Interviewer: What is the target?

Designer: A PIN-domain protein from Balneolaceae, predicted to bind nucleic acids. The site spans several helices and neighbouring loops.

Interviewer: The target sequence is: MAPKLLLDVNVCLDVLLDRKPFVSHSGKIFELGEEGKVALFISGLSFDTLFYVMRPQMGAKKSTDLLKLMLKHIAVAPVNQSVVSKALNANWKDLEDALQYYAALEQGCDFLISRNHTDFKTRELDKIKVLPPIQFLEESFNQK

The starting nanobody, numbered sequentially along its chain, is: EVQLVESGGGLVQAGGSLRLSCVASGITIENNYMAWYRQPPGNERDWVATIYEDTTYYADSVKGRFTVSRDNAKNTLYLQMNSLEPEDTATYYCWDDKHYIWGQGTLVTVSS

Structure prediction before any mutation:
Amino acid sequence: MAPKLLLDVNVCLDVLLDRKPFVSHSGKIFELGEEGKVALFISGLSFDTLFYVMRPQMGAKKSTDLLKLMLKHIAVAPVNQSVVSKALNANWKDLEDALQYYAALEQGCDFLISRNHTDFKTRELDKIKVLPPIQFLEESFNQK
Amino acid sequence: EVQLVESGGGLVQAGGSLRLSCVASGITIENNYMAWYRQPPGNERDWVATIYEDTTYYADSVKGRFTVSRDNAKNTLYLQMNSLEPEDTATYYCWDDKHYIWGQGTLVTVSS
Repeated sequence: MAPKLLLDVNVCLDVLLDRKPFVSHSGKIFELGEEGKVALFISGLSFDTLFYVMRPQMGAKKSTDLLKLMLKHIAVAPVNQSVVSKALNANWKDLEDALQYYAALEQGCDFLISRNHTDFKTRELDKIKVLPPIQFLEESFNQK
Repeated sequence: EVQLVESGGGLVQAGGSLRLSCVASGITIENNYMAWYRQPPGNERDWVATIYEDTTYYADSVKGRFTVSRDNAKNTLYLQMNSLEPEDTATYYCWDDKHYIWGQGTLVTVSS
């Protein structure tokens, strides 16, 4: 079974904008998704943030084209009423992080990948692990 | 409510130096991934430098000439720019990756 990974916005931006030094590890995760070794997801909410960051750097047309290309290999985790209700009731300081976390749970993801992983208030009963890209690669794929 | 405000830009001769400041309000920037970008006239915004916790990273075009630093007590990010070249002319923007916000920018013009 390929593990299911929800990608935080910053991990996607690393790849979409070629952001050094992080792109080497975040890019490897995208590569594993293309190879079918992991199943990649991004929250539907994240597209607003992705476009906001990308547009000043490459314009609206190129930003849209790259996002369409990303969707060939990355599925969207819906942010439905159940996800929103859970995120609001969790009382996290950063609601966007809560929305991503609960979208990942609703999608049945095994991991949430973020460079701000310590900001996620994971619960012991939740069967999801929140890791930065480098730690995921070391713990999950370096030990074949 | 949450803002990044850049300052310190201006007109400077080639070979000169400037120090840019980015003051954050409504948030704490300690340890955040923060970056400087620049947008040359008529072009897209290019990455310049990043600081994450205590580690700094630089674009090849500025390595050795620019230094990014952070003063947690002043909630301020700095970009020290030395040995400026006309190609460094741009509007410089501060970026906070934790809150996904840009500053308003400060214009740097380098003339010969």

How do they meet?

Designer: The binder's CDR1 and CDR2 lie against target P21 and F22, CDR3 pairs with charged residues, and the framework meets target P56 to M58. All structures and binding changes here are computed, not measured.

Interviewer: Each step edits the current lead. Would you expect Y100F, in CDR3, to loosen the binder's hold?

Designer: Yes, it is predicted to loosen. The tyrosine rests against target V9, T49 and E96, while phenylalanine yields no reliable pose. The missing hydroxyl may matter beside the polar residues there.

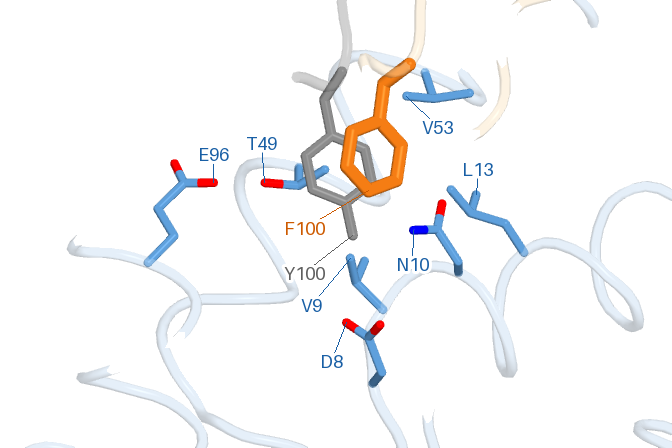
Y100F near target V9, T49 and E96, with the old side chain gray, the new one orange and target residues blue. Throughout, dashed lines are the polar contacts of just the one model drawn; the text counts only contacts that most of the models share.

Interviewer: Is the Y33E, Y52F variant predicted to bind more strongly?

Designer: No, more weakly. These tyrosines, in CDR1 and CDR2, both touch target F22. Glutamate is probably a poor partner for that ring, but the pose is uncertain and neither edit is isolated.

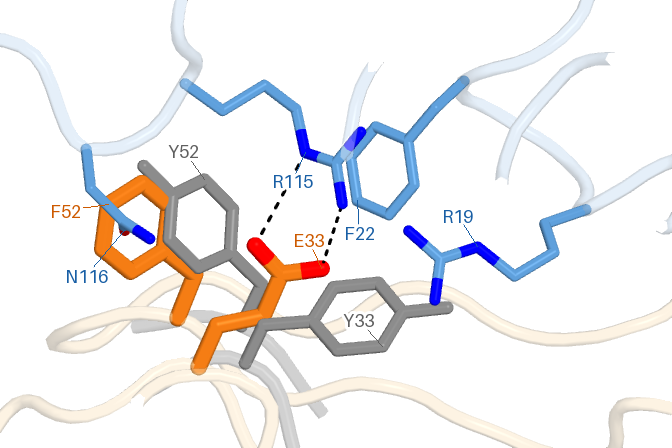
Y33E and Y52F near target R19 and F22.

Interviewer: What happens to binding with Y57L and Y100D?

Designer: It likely goes down, with no dependable pose. The binder loses the ring against target P21, and aspartate at 100 might be repelled by target E96.

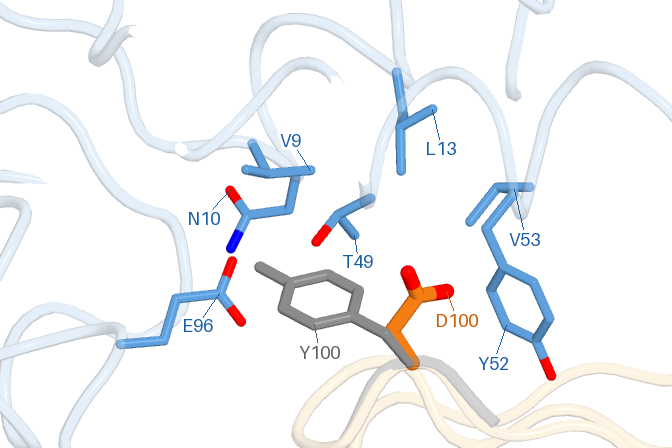
Y100D, laid onto the earlier design's pose, near target T49 and E96.

Interviewer: Do Y52S and Y57S reduce the hold?

Designer: Yes, the predicted hold is reduced, and the placement is unclear. Serines are probably too small to cover target F22 and P21 as these CDR2 tyrosines do.

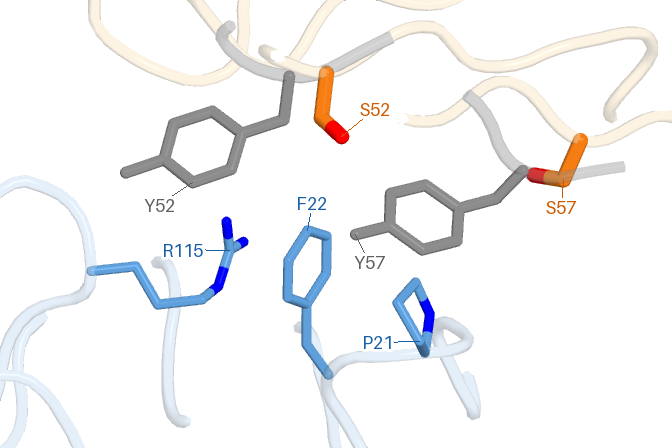
Y52S and Y57S near target P21 and F22.

Interviewer: Say what Y33F and E53K do to the interaction.

Designer: They loosen it in the model, leaving no trustworthy pose. Binder 33 keeps a ring, and E53 in CDR2 has no lasting contact to lose, so contacts don't explain this.

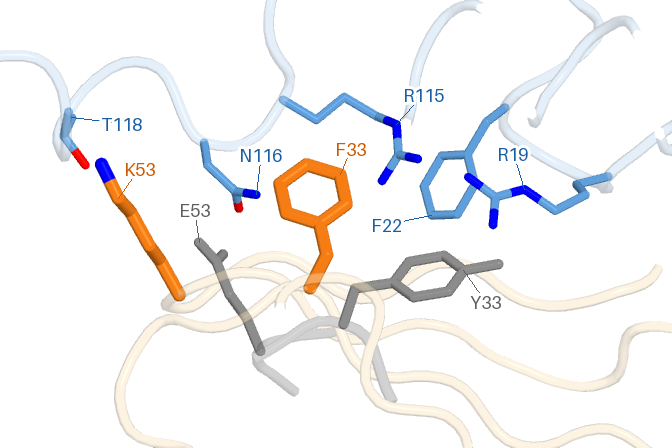
Y33F and E53K near target R19, F22 and R115.

Interviewer: Would you expect W95F and Y100I to loosen the hold?

Designer: No, it is predicted to tighten greatly, and this becomes the current lead. F95 keeps the tryptophan's contact with target V53, while I100 leaves target V9 and E96 for T49 and Y52. Binder D97 gains hydrogen bonds to target N10, and binder Y57 reaches target K20. Smaller side chains may let CDR3 seat better, though the edits share the credit.

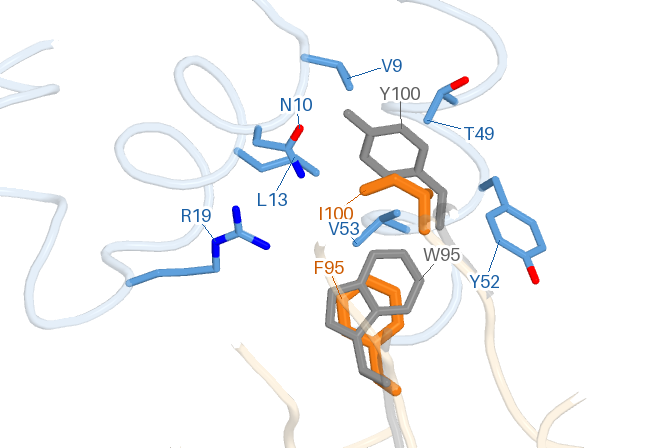
W95F and Y100I near target T49, Y52 and V53.

Interviewer: Is the D97W, K98F variant predicted to bind more strongly?

Designer: No, far more weakly, with no reliable pose. Binder D97 forms salt bridges with target R19 and R115, and binder K98 with target D119. Aromatic rings cannot replace that charge pairing.

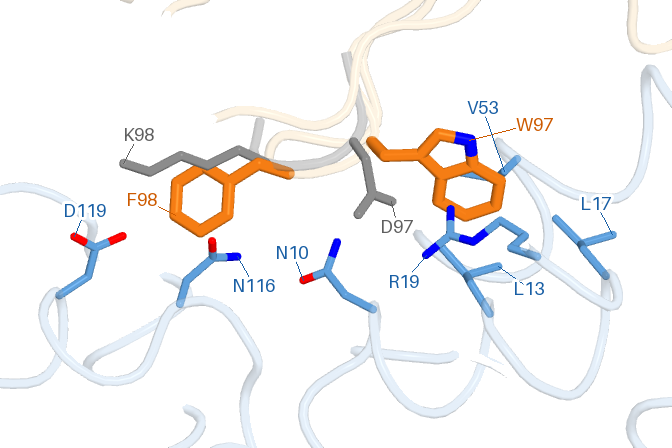
D97W and K98F, laid onto the earlier design's pose, near target N10, R19 and D119.

Interviewer: What happens with Y33M and I100T?

Designer: Binding likely goes up, and both edits carry forward. M33 touches target R19 and F22, as the tyrosine does in the previous lead, and T100 keeps only target T49. Binder K98 gains target N116, while Y57 loses target K20 and D97 drops a hydrogen bond to target N10. The contacts don't clearly explain the gain.

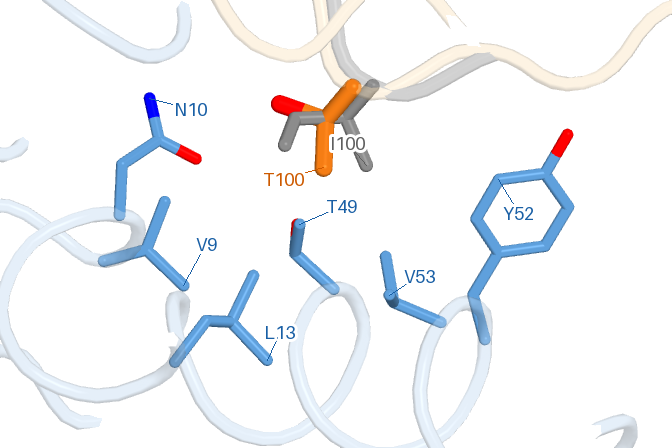
I100T near target T49 and Y52.

Interviewer: Do Y52W and Y57K reduce the hold?

Designer: Yes, according to the prediction. W52 still meets target F22, but K57 no longer sits steadily against target P21. Losing that ring-on-proline contact is a plausible cause.

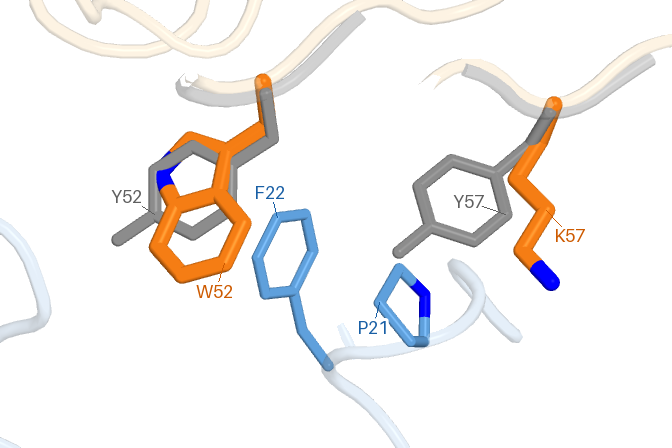
Y52W and Y57K near target P21 and F22.

Interviewer: Say what Y52F and F95Y do.

Designer: They sharply loosen the modelled interaction, and the pose is uncertain. One removes a hydroxyl beside target F22; the other adds one beside nonpolar target V53. Either could be responsible.

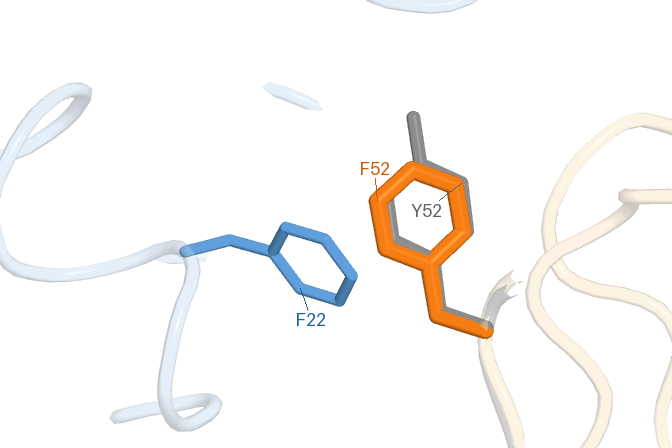
Y52F, laid onto the earlier design's pose, beside target F22.

Interviewer: Would you expect G26A and Y52H to loosen the hold?

Designer: No, the predicted hold is about the same, so the current lead stays. Binder 26, in CDR1, makes no consistent contact either way, and histidine keeps a ring against target F22.

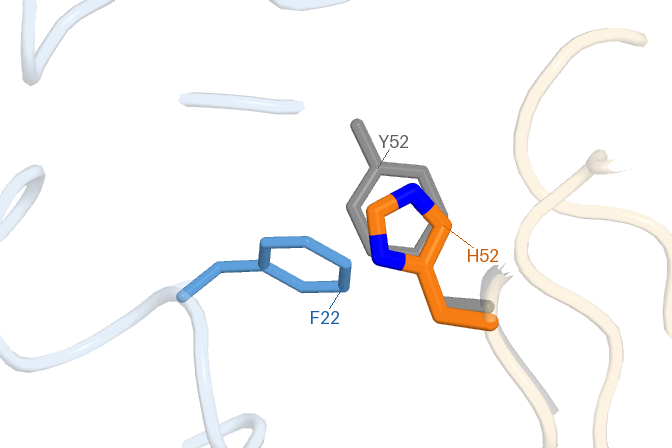
Y52H beside target F22.

Interviewer: Is the M33Y, T100Y variant predicted to bind more strongly?

Designer: No, more weakly. Y33 keeps target F22 but loses R19. Y100 spreads from target T49 to V9, L13 and V53 and hydrogen-bonds to N10, yet binder D97 loses N10 and K98 loses target N116. The large ring may displace its CDR3 neighbours, so extra contacts need not help.

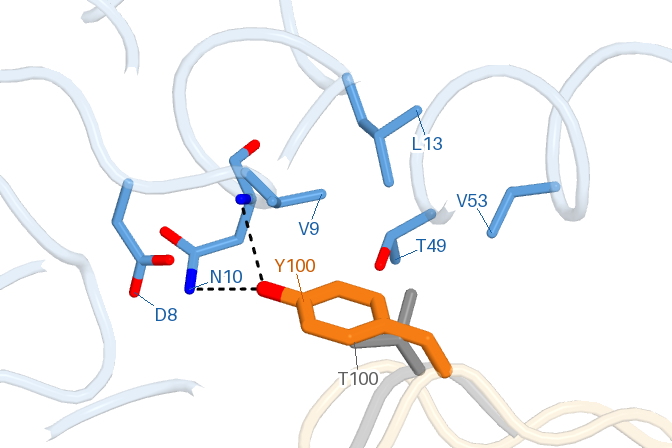
T100Y near target N10, L13 and T49.

Interviewer: What happens with M33I and T100F?

Designer: Binding likely drops a long way. I33 misses target R19, and F100 reaches the same residues as the tyrosine, without its hydrogen bonds. Binder D97 and K98 again lose contacts, and framework W102 loses a backbone hydrogen bond to target Y52. Crowding is again plausible.

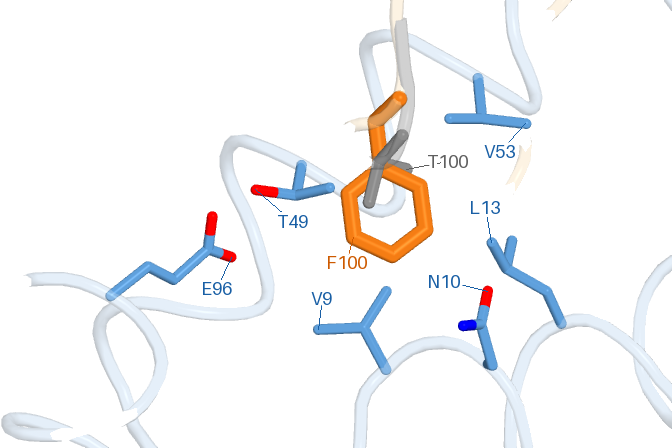
T100F near target N10, L13 and T49.

Interviewer: Do Y57F and F95L reduce the hold?

Designer: Yes, the predicted hold is much reduced, with no dependable pose. Leucine may cover target V53 less well than a ring, or the hydroxyl lost near target P21 may matter.

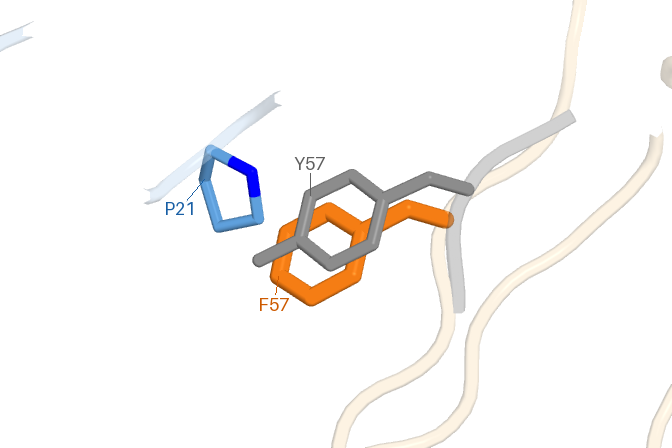
Y57F beside target P21.

Interviewer: Say what M33W does.

Designer: It tightens the computed interaction and becomes the current lead. Tryptophan keeps target R19 and F22 and adds a hydrogen bond to the backbone of K20, presumably through its ring NH, which methionine lacks. Binder Y57 regains target K20, and W102 reaches target P56. This gain belongs to a single edit.

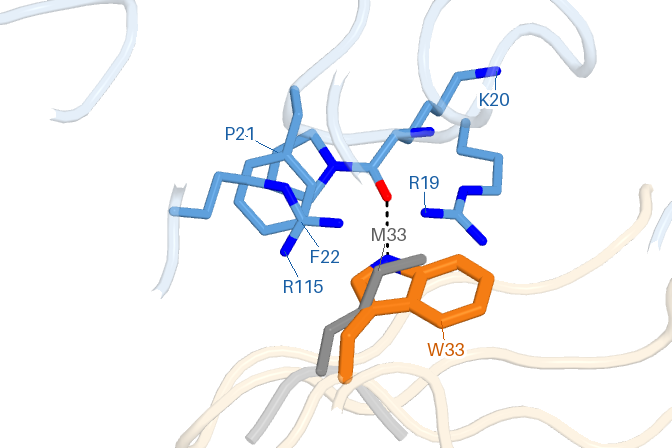
M33W near target R19, K20 and F22.

Interviewer: Would you expect D97N and T100E to loosen the hold?

Designer: Yes, greatly in the prediction, with no reliable pose. Neutral asparagine cannot form salt bridges with target R19 and R115, and glutamate brings length and charge beside target T49.

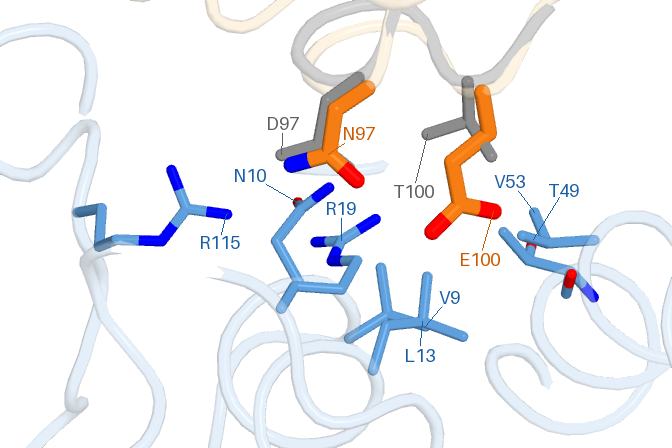
D97N and T100E, laid onto the earlier design's pose, near target R19, T49 and R115.

Interviewer: Is the W33Y, T100Q variant predicted to bind more strongly?

Designer: No, far more weakly, and its placement is doubtful. Tyrosine probably cannot reproduce the bond to target K20, and glutamine may be too long beside target T49.

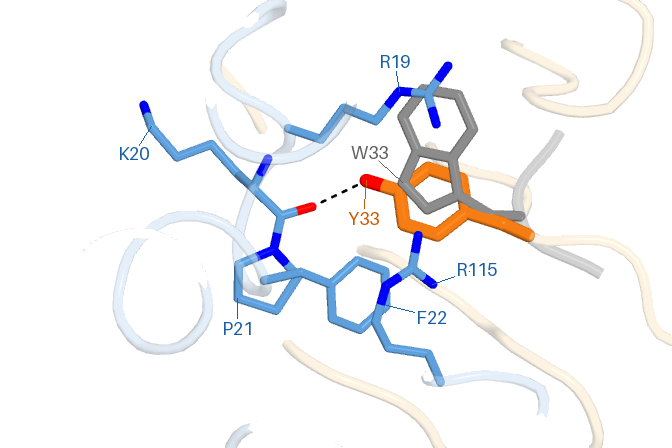
W33Y near target R19, K20 and F22.

Interviewer: What happens with W33Y and D97T?

Designer: Binding likely falls steeply, again without a trustworthy pose. The binder gives up both the tryptophan by target K20 and the charge facing R19 and R115, so the costs can't be separated.

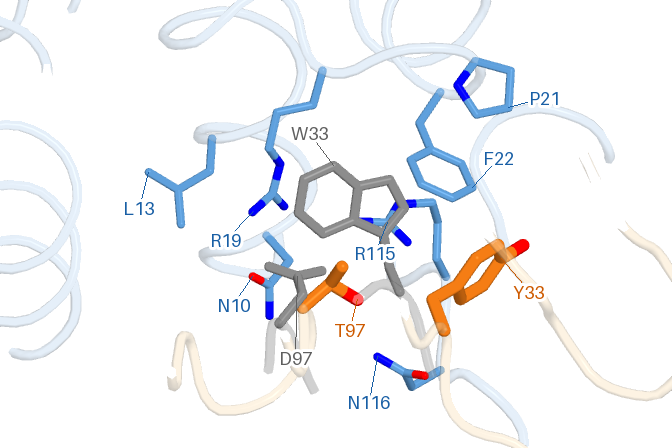
W33Y and D97T near target N10, R19 and R115.

Interviewer: Which design is best overall?

Designer: The one from the M33W step, differing from the start by Y33W, W95F and Y100T. It has a confidently modelled interface and is predicted to bind far better than the start.

Its sequence is: EVQLVESGGGLVQAGGSLRLSCVASGITIENNWMAWYRQPPGNERDWVATIYEDTTYYADSVKGRFTVSRDNAKNTLYLQMNSLEPEDTATYYCFDDKHTIWGQGTLVTVSS

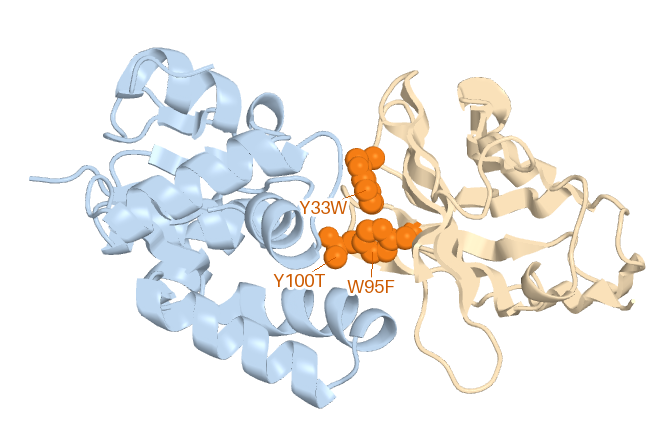
The final complex, target pale blue and binder pale orange, with side chains that differ from the start as orange spheres.

Interviewer: What does this target want from a binder?

Designer: The predictions favor tryptophan at binder 33, covering target R19 and F22 and bonding to the K20 backbone. They favor tyrosines at binder 52 and 57 against target F22 and P21, though histidine seems tolerated at 52. In CDR3, they favor phenylalanine at 95 against target V53, aspartate at 97 for target N10, R19 and R115, lysine at 98 for target D119, and a compact, branched threonine or isoleucine at 100 by target T49. Framework Y37, E44, R45 and W102 meet the target between Y52 and M58, but are never varied.

The predictions argue against removing the CDR3 charges or the CDR2 rings, and against bulky, long or acidic side chains at binder 100. Most of that evidence comes from paired edits, so single-position preferences remain inferences.